Side-chain swaps in a minibinder against a pyrophosphokinase

The target is 2-amino-4-hydroxy-6-hydroxymethyldihydropteridine pyrophosphokinase from Candidatus Venteria ishoeyi.

Target sequence: MITTYIGLGSNLNDPVQQLNTAIKHLQQLKHCKFITCSPFYCSTALLAVDNQQAQPDYLNAVVVLETTLSAEDLLLCLQAIEQQQGRQRNGLRWSARTLDLDILLYGETTIDMPHLQVPHPELTQRNFVIYPLYDVAPDLCLPDGAALQYLRQHCETQGIQAY

Starting binder sequence: QNILSKEEEDEIFKEAKDEMIEYVKENDEDFFEELEKIVDDYEKKGEDLFEFIVRLLRLERKIEERLRRRQ

All structures and effects on binding described here were predicted by computer, and none was measured.

The first variant changed the binder's third helix, swapping F to Y at position 50 and L to Y at position 57. It ranked far worse than the starting design. F50 had rested against the target's L29, C77, A80 and I81, and L57 against its Q79 and A80. The variant could not be placed reliably on the target, so its contacts are unknown. A hydroxyl at a greasy site or extra bulk beside A80 may have been the trouble.

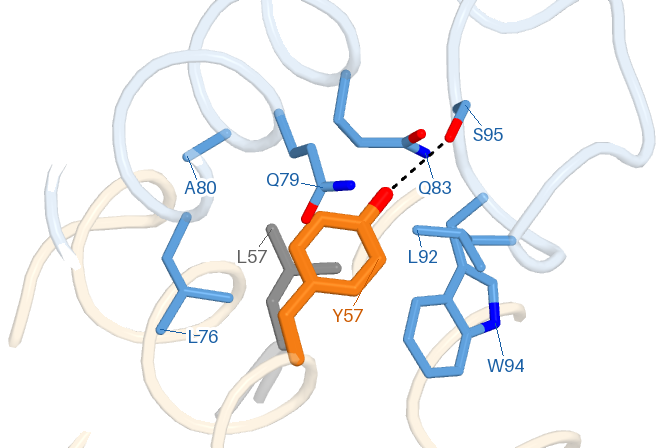
L to Y at binder position 57 near target L76, Q79, A80 and Q83, with the old side chain gray, the new one orange and target residues blue. Throughout, dashed lines are the polar contacts of just the one model drawn; the description keeps to bonds found in a majority of the models.

Three swaps came next: I to L at position 3, F to E at 50 and V to L at 54. Predicted binding was sharply reduced, and the starting design remained the current lead. Again no trustworthy arrangement emerged. Burying a charge in F50's hydrophobic patch is a likely cost, though the other swaps also lay near the target, I3 against its K24 and H25 and V54 just grazing its L76, C77 and A80.

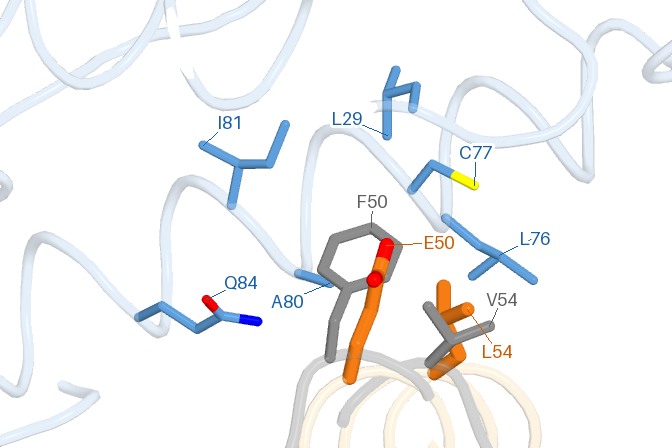
F to E at position 50 and V to L at 54, with target L29, L76, C77, A80 and I81.

Swapping I to L at position 12, A to I at 16 and I to V at 53 gave a variant expected to be a weaker binder. In the binder's first helix, L12 added the target's Q84 to its contact with R87, and I16 settled against R87. The shorter V53 kept the target's A80 and Q83 but lost Q84. These small shifts do not clearly explain the decline.

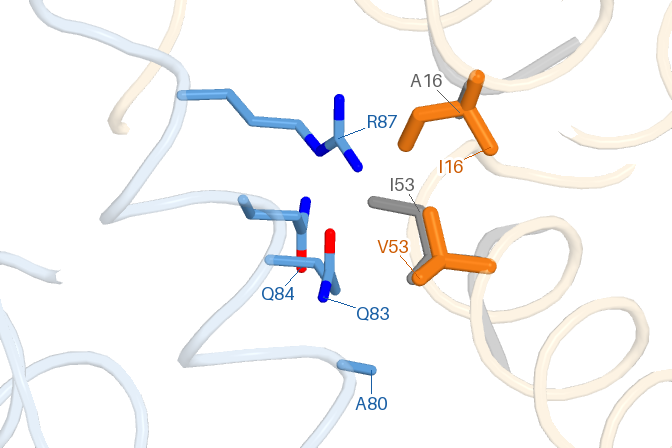
I to V at position 53 and A to I at 16, with target A80, Q83, Q84 and R87.

In the binder's N-terminal loop, Q to S at position 1 was paired with L to Y at 4. Predicted binding was improved, and this variant became the current lead. Q1 had only brushed the target's Q28, whereas S1 made a backbone hydrogen bond to it. L4 had touched only the target's Q88, but Y4 lay against H25, Q84 and Q88 and hydrogen-bonded to H25. Tyrosine offers both a broad ring and a polar tip, which plausibly suits this polar surface, although the credit belongs to the pair.

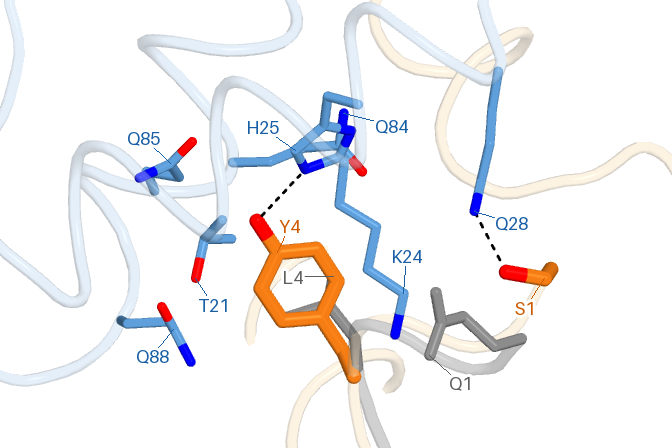
L to Y at position 4 and Q to S at 1, with target H25, Q28, Q84 and Q88.

The first helix then received E to T at position 8, I to E at 12 and E to Y at 15. This variant ranked worse. T8 hydrogen-bonded to the target's R89 in place of Q88, and E12 gave up the contact with R87, though Y15 now leaned on that arginine. The binder's I3 also left the target's K24 and H25, and Y4 lost its hydrogen bond, suggesting that changes in the helix had unsettled the neighboring loop.

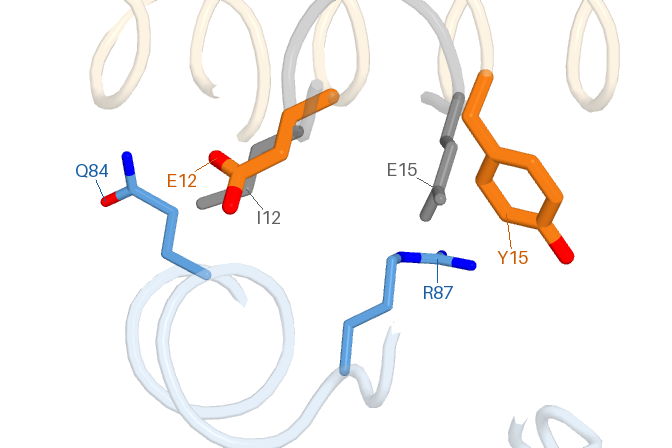
I to E at position 12 and E to Y at 15, with target Q84 and R87.

With Y to N at position 4 and R to Q at 61, the design was expected to be a much weaker binder. N4 hydrogen-bonded to the target's Q84 but lacked the ring's broad contact, and the bond from S1 to the target's Q28 disappeared. Q61 traded a salt bridge with the target's E72 and contact with L76 for a hydrogen bond to H115. The new polar bonds apparently did not repay those losses.

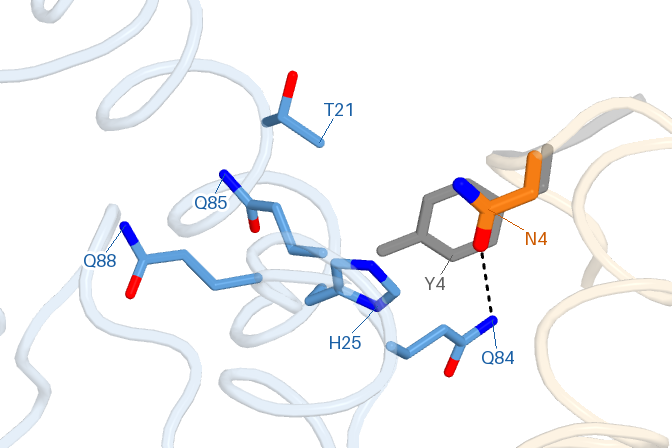
Y to N at position 4, with target H25, Q84 and Q88.

Another variant combined E to D at position 15, I to K at 53 and L to S at 57. It ranked far below the current lead. D15 found no lasting partner. K53 lay along the target's A80, Q83 and Q84, while S57 replaced leucine's contacts with Q79, A80 and Q83 with a hydrogen bond to Q83. The binder's I12 and A16 also came away from the target's R87. Putting a charge and a small polar group beside A80 may have spoiled the hydrophobic fit.

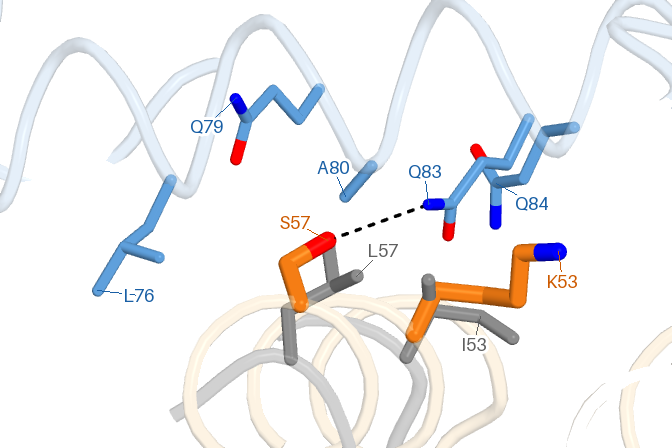
I to K at position 53 and L to S at 57, with target Q79, A80, Q83 and Q84.

Predicted binding was also greatly reduced by A to G at position 16, F to L at 50 and L to N at 57. G16 nearly lost touch with the target's R87, and glycine tends to destabilize helices. L50 met the target's A80 and I81 but no longer L29 or C77. N57 exchanged leucine's nonpolar contacts for a hydrogen bond to the target's Q83.

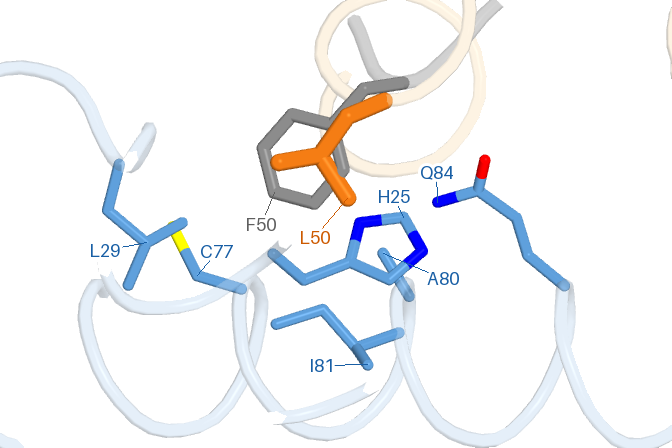
F to L at position 50, with target L29, C77, A80 and I81.

L to N at position 57 was tried again, now with F to M at 50. Predicted binding was essentially unchanged, and the current lead stayed. N57 again bonded to the target's Q83. M50 rested on its I81, while the binder's V54 closed onto L76 and C77, and its D48 formed a salt bridge with K30. Asparagine at 57 could therefore be tolerated, which points to G16, L50 or their combination with it as the previous variant's problem.

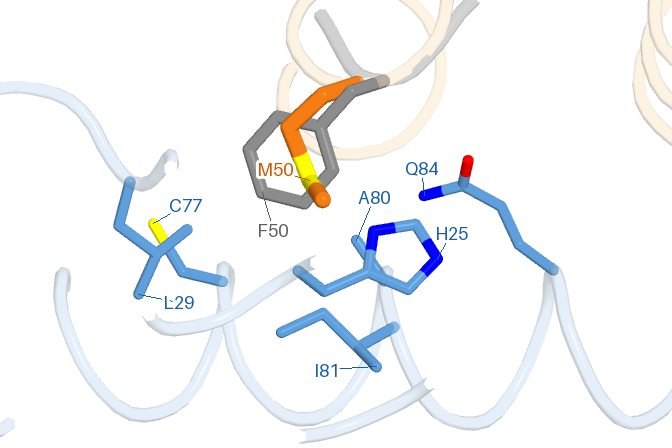
F to M at position 50, with target L29, C77, A80 and I81.

Swapping Y back to L at position 4, together with R to K at 61, reduced predicted binding. L4 touched only the target's Q88, giving up H25 and Q84. K61 kept the positive charge but not the salt bridge to the target's E72, and merely grazed H115. The result fits a useful role for the tyrosine without isolating it.

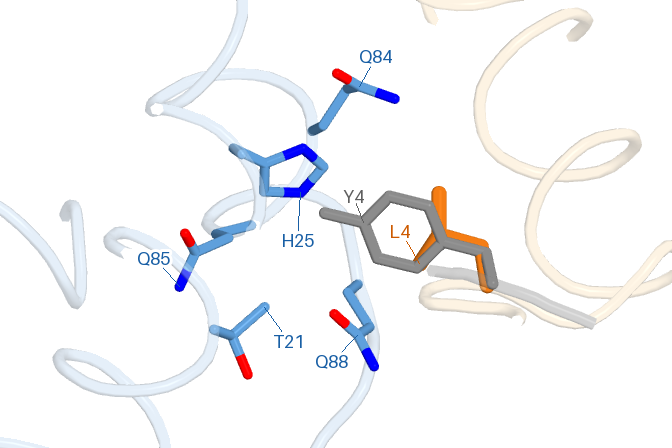
Y to L at position 4, with target H25, Q84 and Q88.

S to F at position 1 and E to L at 8 produced a variant that ranked much worse. F1 touched the target's Q28 and L8 its Q88, but both positions had previously hydrogen-bonded to those glutamines. These amides seem better served by hydrogen bonds than by greasy contact alone.

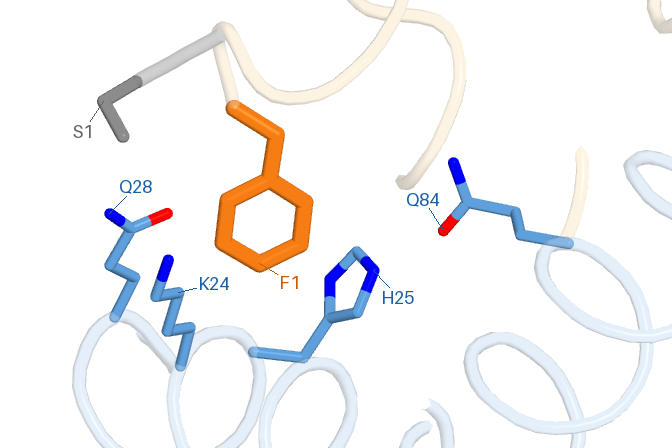
S to F at position 1, with target K24, H25 and Q28.

A variant with S to L at position 1 and R to Y at 58 was expected to be a weaker binder. L1 lost the backbone bond and hardly reached the target's Q28. Y58 preserved contact with the target's L76, but an uncharged ring could not replace arginine's salt bridge to D73.

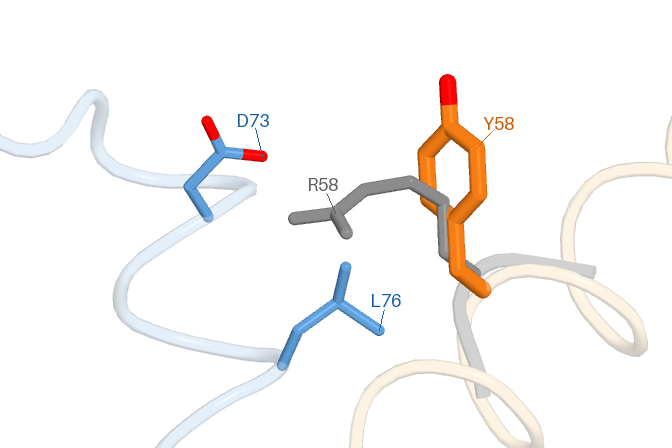
R to Y at position 58, with target D73 and L76.

When I to V at position 3 accompanied R to N at 58, predicted binding was steeply reduced. I3 had spanned the target's K24, H25 and Q28, whereas the smaller valine reached only H25. N58 still touched the target's L76 but had no salt bridge to D73. Weakening two separate parts of the interface may account for the size of the drop.

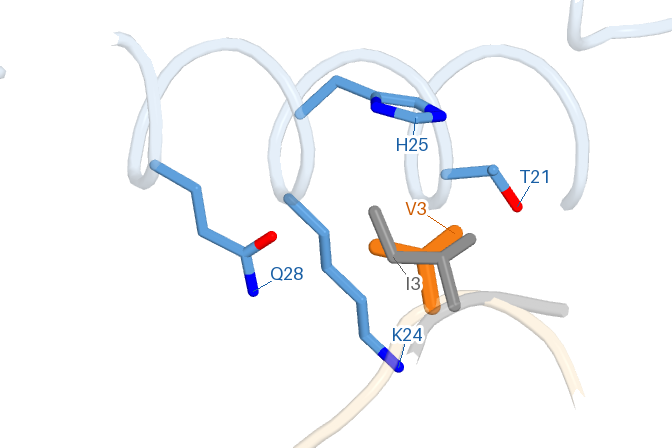
I to V at position 3, with target K24, H25 and Q28.

The swaps S to I at position 1, F to W at 50 and R to K at 61 ranked far worse. The prediction gave no dependable complex, so there were no new contacts to compare. Tryptophan may be too large for the patch around the target's C77 and A80, but both other positions had also been changed in variants that ranked poorly.

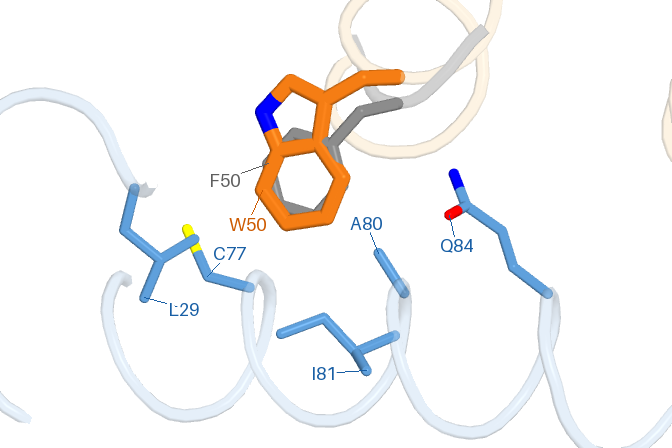
F to W at position 50, with target L29, C77, A80 and I81.

Next came E to S at position 15, F to M at 50 and R to L at 61. This variant was expected to be a stronger binder and became the current lead, carrying these swaps alongside S1 and Y4. E15 had made little contact with the target's R87, but S15 nestled against it and formed hydrogen bonds, including through the backbone. M50 again met the target's I81, with the binder's V54 reaching C77 and its D48 pairing with K30. Flexible methionine may let the helix seat differently. L61 scarcely touched the target's L76, so the salt bridge to E72 was dispensable in this setting. No single swap can be credited.

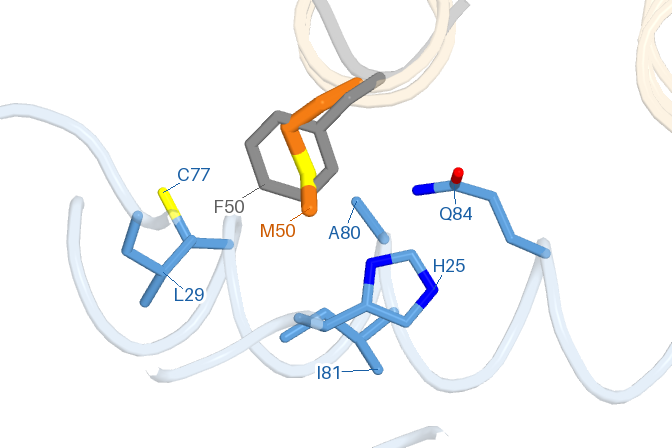
F to M at position 50, with target L29, C77, A80, I81 and Q84.

I to M at position 3, Y to K at 4 and R to S at 58 together greatly reduced predicted binding. No reliable placement was found. The swaps altered both binder residues lying on the target's H25 and removed the charge that paired with its D73, and any of these changes could have mattered.

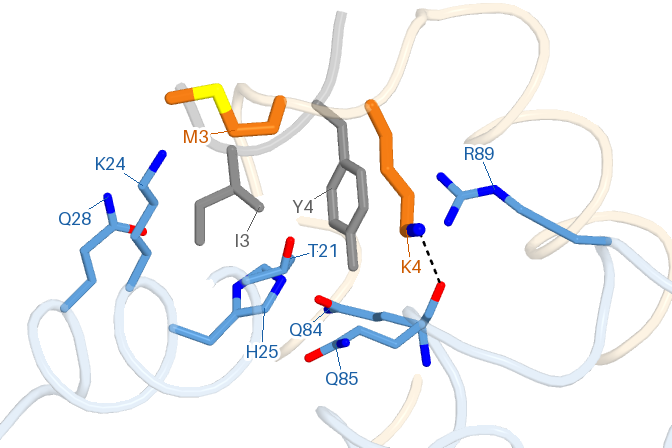
Y to K at position 4 and I to M at 3, with target K24, H25, Q28 and Q84.

With Y to F at position 4, A to E at 16 and R to A at 58, the variant ranked far below the current lead. F4 still touched the target's H25 but lacked the hydroxyl to bond with it, and lost Q84 and Q88. E16 bonded to the target's Q83 and Q84 instead of resting on R87, while A58 lost the salt bridge to D73. The binder's E8 and I12 shed contacts too, suggesting that the first helix had shifted.

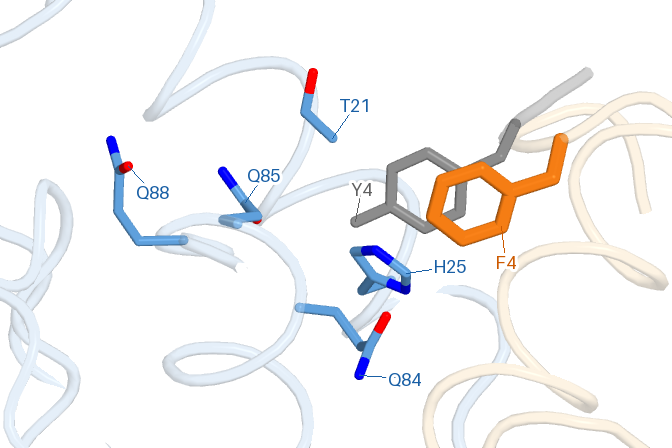
Y to F at position 4, with target H25, Q84 and Q88.

The best design overall carried S1, Y4, S15, M50 and L61. It ranked better than the start, and its interface was predicted with confidence.

Final binder sequence: SNIYSKEEEDEIFKSAKDEMIEYVKENDEDFFEELEKIVDDYEKKGEDLMEFIVRLLRLELKIEERLRRRQ

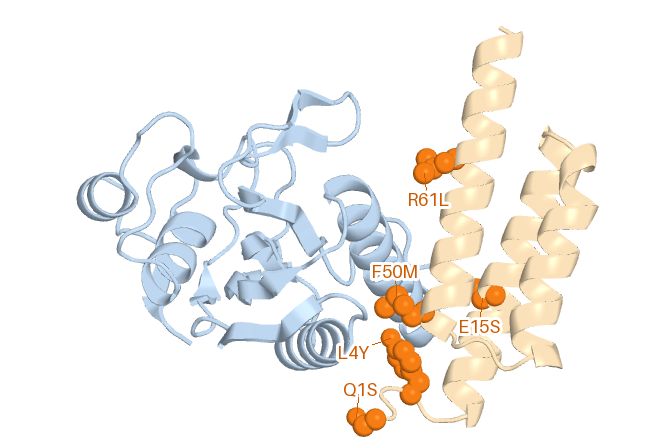
The whole final complex, with the target pale blue, the binder pale orange and side chains that differ from the start as orange spheres.

The predictions favor a binder that covers the target's hydrophobic patch and makes polar bonds around it, though every variant mixed swaps and single-position preferences remain inferences. In the binder's N-terminal loop, they favor serine at 1 bonding to the target's Q28, isoleucine at 3 across K24, H25 and Q28, and tyrosine at 4 bonding to H25. In the first helix, they favor E8 bonding to the target's Q88, with nonpolar I12, small S15 and A16, and acidic E19 gathered around its R87.

Along the third helix, the predictions favor methionine or phenylalanine at 50, with aliphatic residues at 49, 53, 54 and 57 covering the target from C77 to Q84, although asparagine at 57 was tolerated alongside M50. Salt bridges flank this stretch, from binder D48 to target K30 and from binder R58 to target D73, while position 61 need not be charged. The predictions argue against greasy residues at 1 and 8, replacing Y4 or R58, placing a charge at 50 or 53, and putting a ring larger than phenylalanine's at 50.